# Fitting a helical minibinder to YhjD

The binding site on YhjD, a protein from Bacillaceae, posed a mixed chemical problem. Aromatic rings and a proline offered nonpolar surface to bury, but beside them lay acidic, basic and hydrogen-bonding groups that are costly to strip of water without supplying a partner. A 91-residue helical minibinder had to accommodate both.

Target sequence: MRYLSEEDRELASRFLFLSMAILVIEKDIHTIEQGSFKIKEPYMELLRKMAHKAKSERRYLRGIMKSRQLDVMLLSKNESFSSYLFVSGGHEEKRNYFNPAIRKHVETIMYELMRKVLQPSEGKLASSGMEDLP

Starting binder: NELFDDPDETADALFEAIDELGKVYGKDYADHLRKEVRKFRRRSRGKSPATVRRNLREFFRRLDEAEKDEGINLGADLREQLEKELRRRAQ

The predicted pose of the binder on its target:
């Protein structure tokens, strides 16, 4: 019997990979700070803005997850495979990942964050749509 | 056939299959598959043919158990490439 809804699995998976992306971004910020770049501040500013957006989304997701009694925990990890336990109320589901697939998910999230920082949404036009501009 | 009795020959065929799969899925996937093939080879050297075949089944079982991304079935794709390689060697 399947115990987590598709929506809950997607939510917990997003939270998991977003949390990993935050750790990667913070590590990259530290690496660049310690590196011998001649000019580093534009890269630092980009990464800091990406981290800020990611942490805001993670906070939002955490709130929803708490209301649904949804959580995700690492069970085991080795060089090639990682295993996580997804919990919803009193139900549990084990999910196994090939680690390159995890990195691909994290990379996708980082590209999404980068696009948001560099090309903010045009939703401002939609929210002011009463003033349609030809 | 006798290829699956010899862990070094089996690993070599898998490495060739992984080279082809890497063209589609990228270096990170290929590198980690090669690591797993090397583990299979290490565990299988000096072992009976039955043990080598069992270790190969376990190698694929772990890939089959991993969560599948849309459009990617790693175990099935690697088996397909391995079959192509085996046919090539039979020519």
């Amino acid at each position: 019997m399947r115990y987590l809804s598709e929506e809950d699995r997607e939510l917990a998976s997003r939270f998991l990979f977003l949390s990993m992306a935050i750790l990667v971004i913070e590590k990259d910020i530290h690496t660049i700070e310690q590196g011998s770049f001649k000019i580093k501040e534009p890269y630092m500013e980009l990464l800091r803005k990406m981290a800020h957006k990611a942490k805001s989304e993670r906070r939002y997701l955490r709130g929803i997850m708490k209301s649904r009694q949804l959580d995700v925990m690492l069970l085991s990890k080795n060089e090639s495979f990682s295993s996580y336990l997804f919990v919803s109320g009193g139900h549990e589901e084990k999910r196994n990942y090939f680690n390159p697939a995890i990195r691909k998910h994290v990379e996708t999230i980082m590209y999404e964050l980068m696009r948001k920082v560099l090309q903010p949404s045009e939703g401002k036009l939609a929210s002011s749509g009463m003033e349609d501009l030809p | 056939n006798e290829l699956f009795d010899d862990p070094d020959e089996t690993a070599d065929a898998l490495f060739e299959a992984i080279d082809e799969l890497g063209k589609v899925y990228g270096k990170d996937y290929a590198d980690h598959l090669r690591k797993e093939v090397r583990k299979f080879r290490r565990r299988s050297r000096g072992k009976s043919p039955a043990t080598v075949r069992r270790n190969l089944r376990e190698f694929f079982r772990r890939l089959d158990e991993a969560e599948k991304d849309e459009g990617i079935n790693l175990g099935a794709d690697l088996r397909e490439q391995l079959e192509k390689e085996l046919r090539r060697r039979a020519q």

All structures here were predicted, and every change in binding was a computational estimate, not a measurement. Each variant was made from the best design so far, the incumbent, and compared with it. Mutations were always in the binder.

## Helices 2 and 3 around the aromatic patch

The first variant combined His32Phe, Lys35Arg and Glu67Asp. On binder helix 2, His32 lay against the target's Phe98 and Pro100, and Lys35 formed a salt bridge with target Glu79. On helix 3, Glu67 paired with the target's Arg95, touched Tyr97 and made a backbone hydrogen bond with Asn96. Predicted binding was greatly reduced. No reliable bound arrangement emerged, so the damage could not be traced to one mutation.

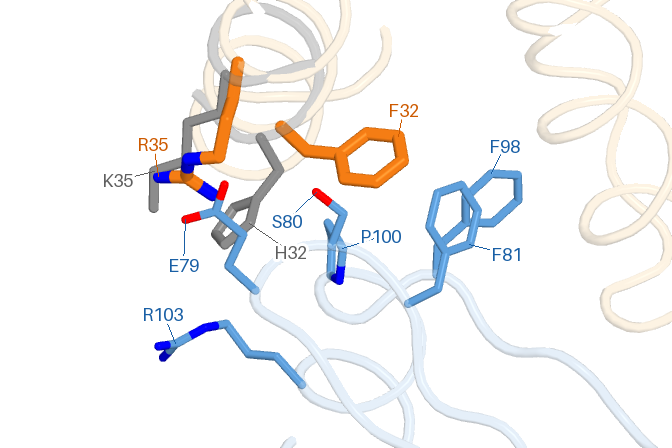
His32Phe and Lys35Arg near target Glu79, Phe98 and Pro100, with old side chains in gray, new ones in orange and target residues in blue. Only one of the repeated predictions is pictured each time, with dashes for its possible hydrogen bonds; a bond that most other predictions lack is treated as absent in the text.

Asp28Glu, Leu33Phe and Lys39Glu all fell on helix 2. Asp28 had formed a salt bridge with target Arg103, Leu33 had touched target Phe98, and Lys39 had paired with target Glu79. This variant was predicted to bind far more weakly, and its position on YhjD was uncertain. Charge reversal opposite Glu79 and crowding near Phe98 were plausible causes, though neither was isolated.

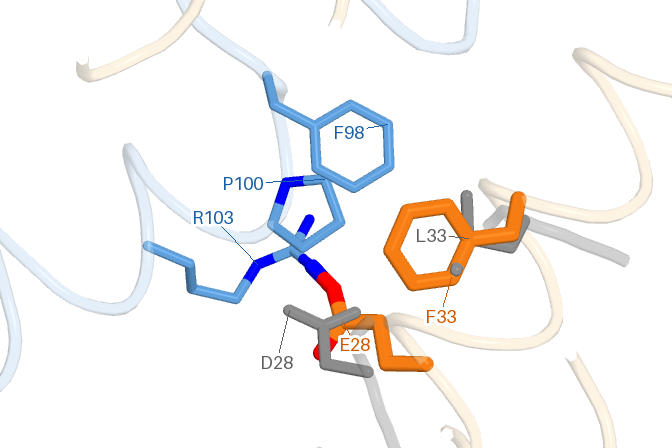
Asp28Glu and Leu33Phe beside target Phe98, Pro100 and Arg103.

Next came Tyr29Ile, Arg62Trp and Glu65Gln. Tyr29 on helix 2 covered the target's Phe98, Pro100 and Ala101, while on helix 3 Arg62 leaned on target Phe81 and Glu65 grazed target Asn96. Together the mutations were predicted to diminish binding sharply. Ile29 kept the tyrosine's partners, and Trp62 and Gln65 added contacts. However, binder Glu36 lost its hydrogen bond to target Ser80, and binder Asp28 and Glu36 sat near the target's like-charged Glu107 and Glu79, respectively. The extra packing may have come at the expense of polar pairing.

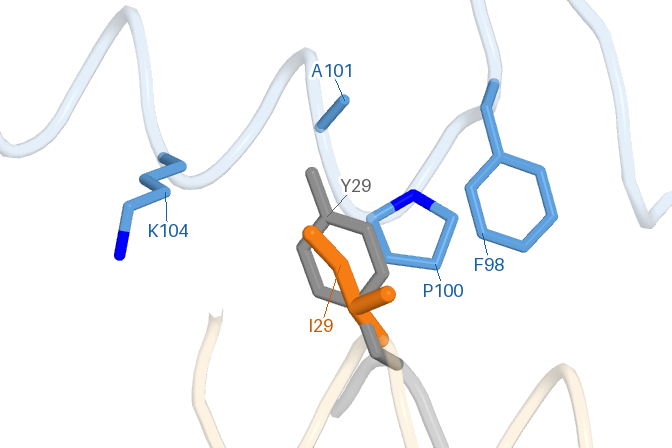
Tyr29Ile with target Phe98, Pro100, Ala101 and Lys104.

## Helix 2 opposite the target's Glu79 loop

Lys39Arg exchanged the lysine that paired with target Glu79 for another positive residue. The variant was predicted to bind more weakly. Arg39 only brushed the target's Glu79 and Ser80, with no salt bridge. Elsewhere, binder Ala66 gained contact with target Phe81, but binder Asp69 lost its hydrogen bond to target His105. Keeping the charge apparently did not preserve the geometry.

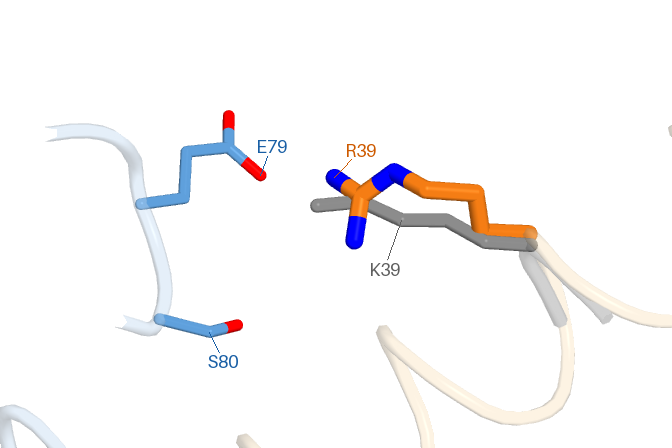
Lys39Arg beside target Glu79 and Ser80.

One helical turn away, Lys35Ile replaced a lysine that both rested against target Glu79 and formed a salt bridge with it. Predicted binding was improved, and this variant became the incumbent. Ile35 still touched Glu79, and binder Ala66 picked up target Tyr97. With binder Lys39 nearby, a second positive charge may have added little, while a less flexible nonpolar side chain could cover the glutamate's carbon stem at lower cost.

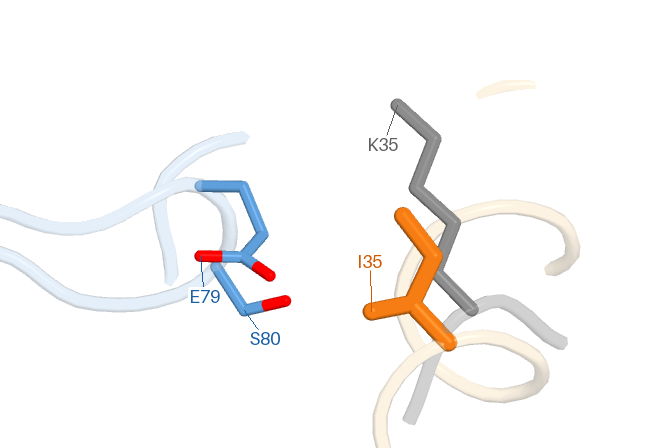
Lys35Ile facing target Glu79 and Ser80.

## Polar contacts bordering the target's Phe81 and Pro100

With Ile35 carried forward, Asp28Thr altered the residue that touched the target's Pro100 and formed a salt bridge with Arg103. The mutation was predicted to diminish binding. Thr28 reached both target residues but could not form the ion pair, suggesting that the aspartate's well-placed carboxylate contributed more than packing alone.

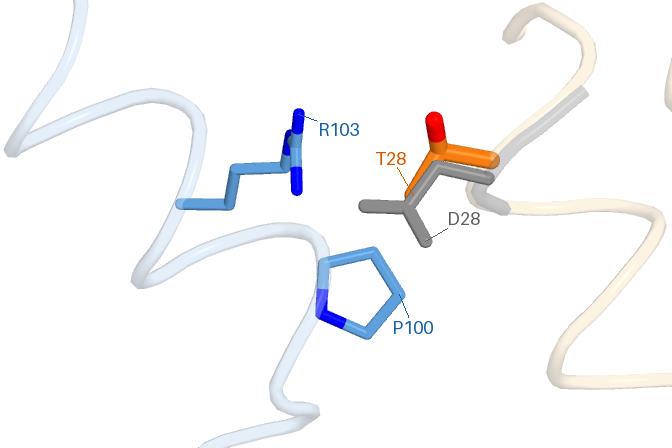
Asp28Thr next to target Pro100 and Arg103.

Another variant carried His32Phe, Glu67Gly and Asp77Phe. In the incumbent, His32 touched the target's Phe98 and Pro100 and hydrogen-bonded to its Glu79 backbone. Glu67 paired with target Arg2 and Arg95, while Asp77 on helix 4 had no persistent partner. Predicted binding fell steeply, leaving no dependable complex to inspect. Phenylalanine cannot make histidine's side-chain hydrogen bond, and glycine tends to loosen helices, so either could have contributed.

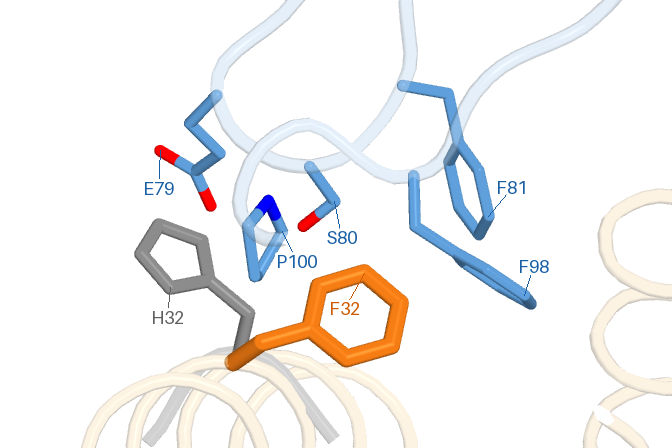
His32Phe among target Glu79, Ser80, Phe81, Phe98 and Pro100.

Glu36Val changed a helix 2 residue that hydrogen-bonded to the target's Ser80 and lay against Ser80 and Phe81. This variant was predicted to bind much more weakly. Val36 retained only Phe81. Binder His32 also lost its bond to the target backbone, and binder Ala66 left target Tyr97. The glutamate probably helped hold helix 2 against this loop, which a short nonpolar side chain could not do.

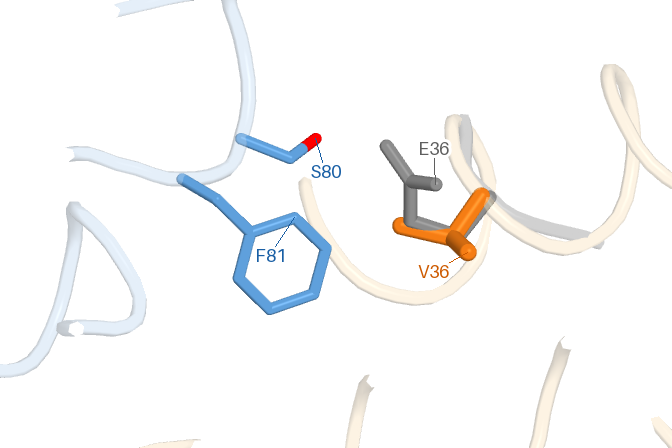
Glu36Val opposite target Ser80 and Phe81.

Glu36Ile put a slightly larger branched side chain in place of the same glutamate, the partner of target Ser80 and Phe81. Predicted binding was again greatly reduced. Ile36 touched only Phe81, and binder His32 once more lost its hydrogen bond. An extra carbon did not compensate, supporting the inference that this position needed reach and a hydrogen-bond acceptor.

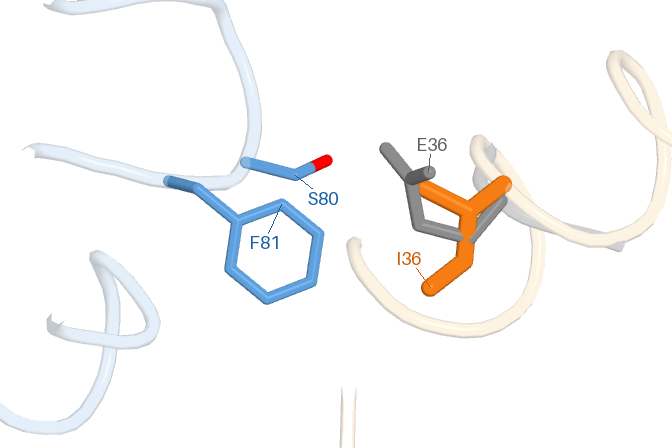
Glu36Ile opposite target Ser80 and Phe81.

His32Leu and Glu36Gly replaced both hydrogen-bonding partners of the target's Glu79–Ser80 loop. They came with Asp69His, at a helix 3 position that touched target Ala101 and hydrogen-bonded to target His105. The combination was predicted to diminish binding severely, and the binder could not be placed with confidence. Removing Glu36 was a likely contributor given the single mutations there, but the other two effects remained unresolved.

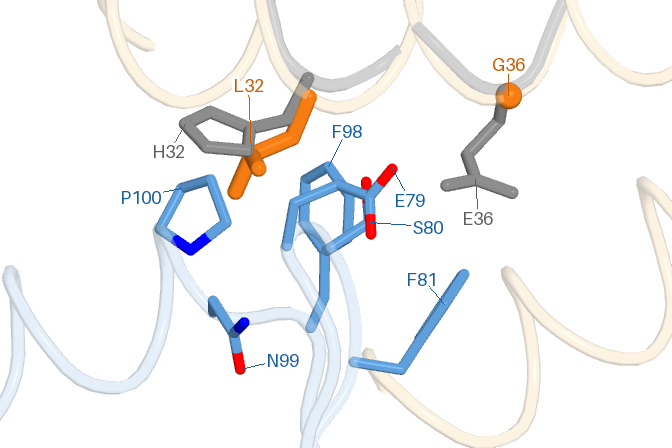
His32Leu and Glu36Gly near target Glu79, Ser80, Phe81 and Phe98, with the variant superimposed on the earlier design's pose.

## Facing the target from Arg95 to His105

Glu67Gln neutralized the residue that formed salt bridges with the target's Arg2 and Arg95, touched Tyr97 and bonded backbone to backbone with Asn96. Predicted binding was essentially unchanged, and the incumbent stayed. Gln67 lost both salt bridges but hydrogen-bonded to Arg95 and kept the packing and backbone bond. The charge therefore seemed dispensable when a similarly shaped polar group stood in.

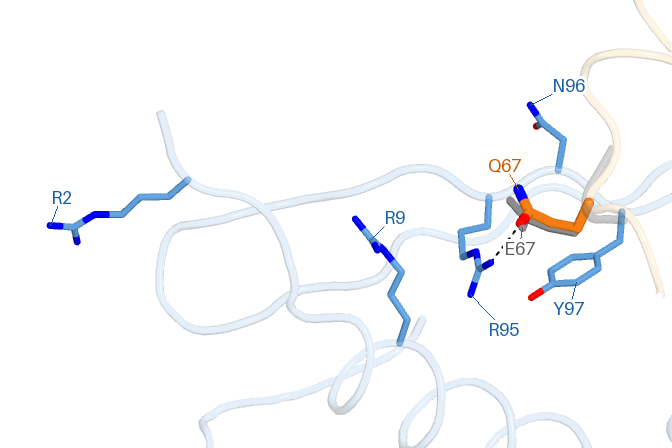
Glu67Gln with target Arg2, Arg95, Asn96 and Tyr97.

Asp28Glu, now alone, lengthened the acid that contacted the target's Pro100 and paired with Arg103. The variant was predicted to bind more weakly. Glu28 kept both contacts and the salt bridge, so the contacts did not explain the loss. Ordering a longer, more flexible side chain may have cost more.

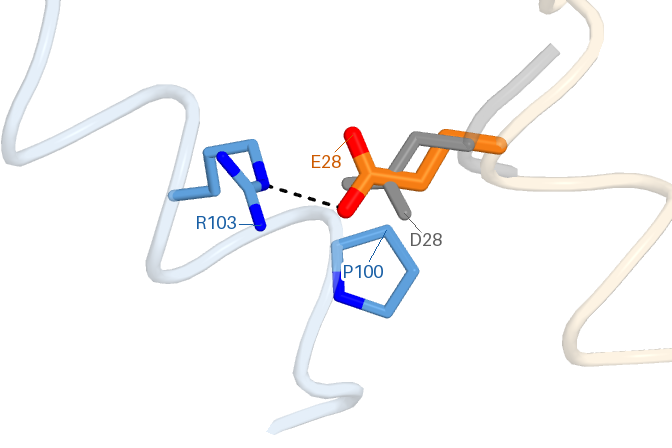
Asp28Glu next to target Pro100 and Arg103.

Asp28Trp, Tyr29Leu and Asp69Tyr changed, respectively, the partner of target Arg103, the ring covering target Phe98, Pro100 and Ala101, and the hydrogen-bond partner of target His105. A large reduction in predicted binding followed. Trp28 packed without a salt bridge, and Leu29 reached only Pro100. Tyr69 touched the target's Lys104 and His105 and hydrogen-bonded to Thr108, while binder Glu36 came close to the like charge of target Glu79. The new contacts apparently could not offset poorer charge pairing and thinner coverage of the nonpolar patch.

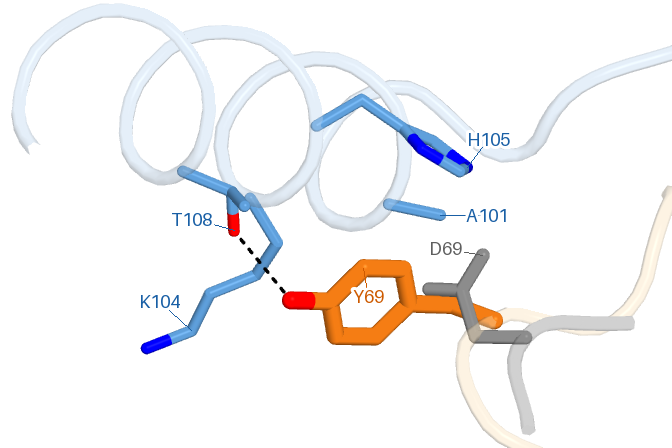
Asp69Tyr alongside target Ala101, Lys104, His105 and Thr108.

Tyr29Leu was also combined with Glu65Arg and Glu67Tyr. Tyr29 had spanned the patch around target Pro100, Glu65 had skimmed target Asn96, and Glu67 had engaged the target's Arg95–Tyr97 strand. This variant was predicted to bind far more weakly, with no well-defined binding mode. Every replacement of Tyr29 had accompanied a large loss, hinting that its ring mattered, although it was never mutated alone.

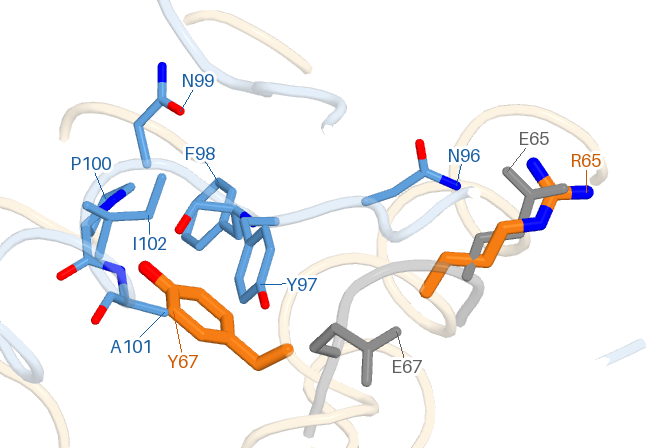
Glu67Tyr and Glu65Arg near target Asn96, Tyr97 and Phe98, with the variant superimposed on the earlier design's pose.

Arg62Gln, Glu67Asp and Asp69Thr all lay on helix 3. Arg62 had touched target Phe81, Glu67 had held the target's Arg95–Tyr97 strand, and Asp69 had met target Ala101 and His105. The set was predicted to boost binding, and all three mutations joined Ile35 in the new incumbent.

Gln62 still touched target Phe81, but Asp67 had no lasting contact. Thr69 took over the target strand, making hydrogen bonds involving the backbone with Arg95 and Asn96 and resting against Tyr97. The unmutated binder Glu70 now touched the target's Tyr97 and Ala101 and hydrogen-bonded to His105. This end of the helix appeared to have shifted into a better fit, though no single mutation could be credited. Glu67Asp had also been in the first variant, whose predicted binding collapsed, which showed how little a combination revealed about any one member.

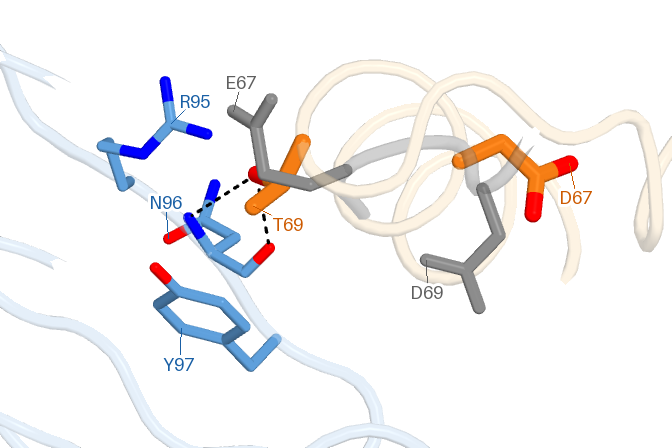
Asp69Thr and Glu67Asp beside target Arg95, Asn96 and Tyr97, with the earlier binder superimposed on the variant's pose.

Glu65Gln removed the charge from a helix 3 residue that now lay against target Asn96. Predicted binding stayed about the same, and the mutation was not kept. Gln65 made the same contact, which presumably did not depend on charge.

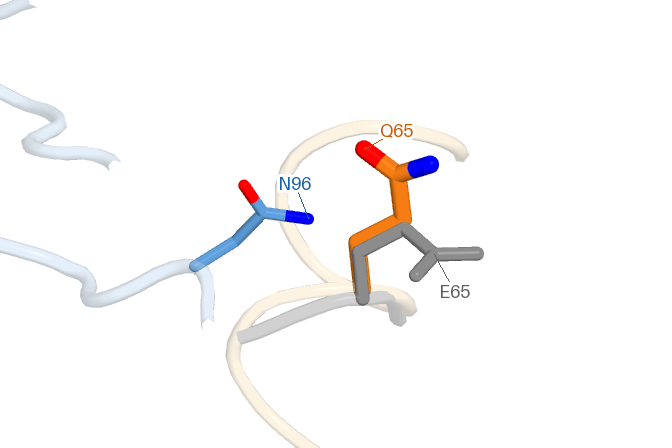
Glu65Gln beside target Asn96.

## The interface as a whole

The best design carried Lys35Ile, Arg62Gln, Glu67Asp and Asp69Thr. It was predicted to bind far more tightly than the starting binder, with a confidently modelled interface.

Final binder: NELFDDPDETADALFEAIDELGKVYGKDYADHLRIEVRKFRRRSRGKSPATVRRNLREFFRQLDEADKTEGINLGADLREQLEKELRRRAQ

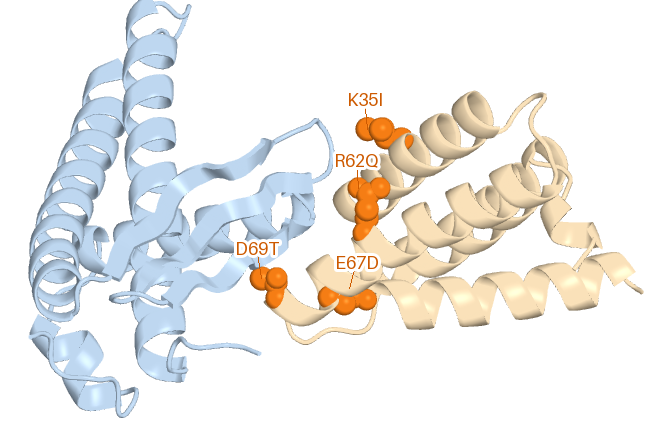
The final complex, with YhjD in pale blue, the binder in pale orange and side chains that differ from the start as orange spheres.

The predictions favored a binder that covered the target's Phe81, Phe98 and Pro100 with rings and nonpolar side chains, here Tyr29, His32, Leu33, Leu63, Ala66 and Leu74. At the rim, single mutations gave the clearest guidance: a short acid at binder position 28 for target Arg103, glutamate at 36 for target Ser80, and isoleucine over lysine at 35. Lysine was preferred to arginine at 39 in the starting design, although its salt bridge was absent from the final interface.

On helix 3, the predictions favored Gln62, Asp67 and Thr69 as a set, with the small polar threonine against the target's Arg95–Tyr97 strand and binder Glu70 reaching target His105. Swapping glutamate for glutamine at binder position 65 or 67 made little difference. The changes to avoid were branched nonpolar residues at 36, a longer or uncharged side chain at 28 and, more tentatively because they were tested only in combinations, replacements of Tyr29 or His32.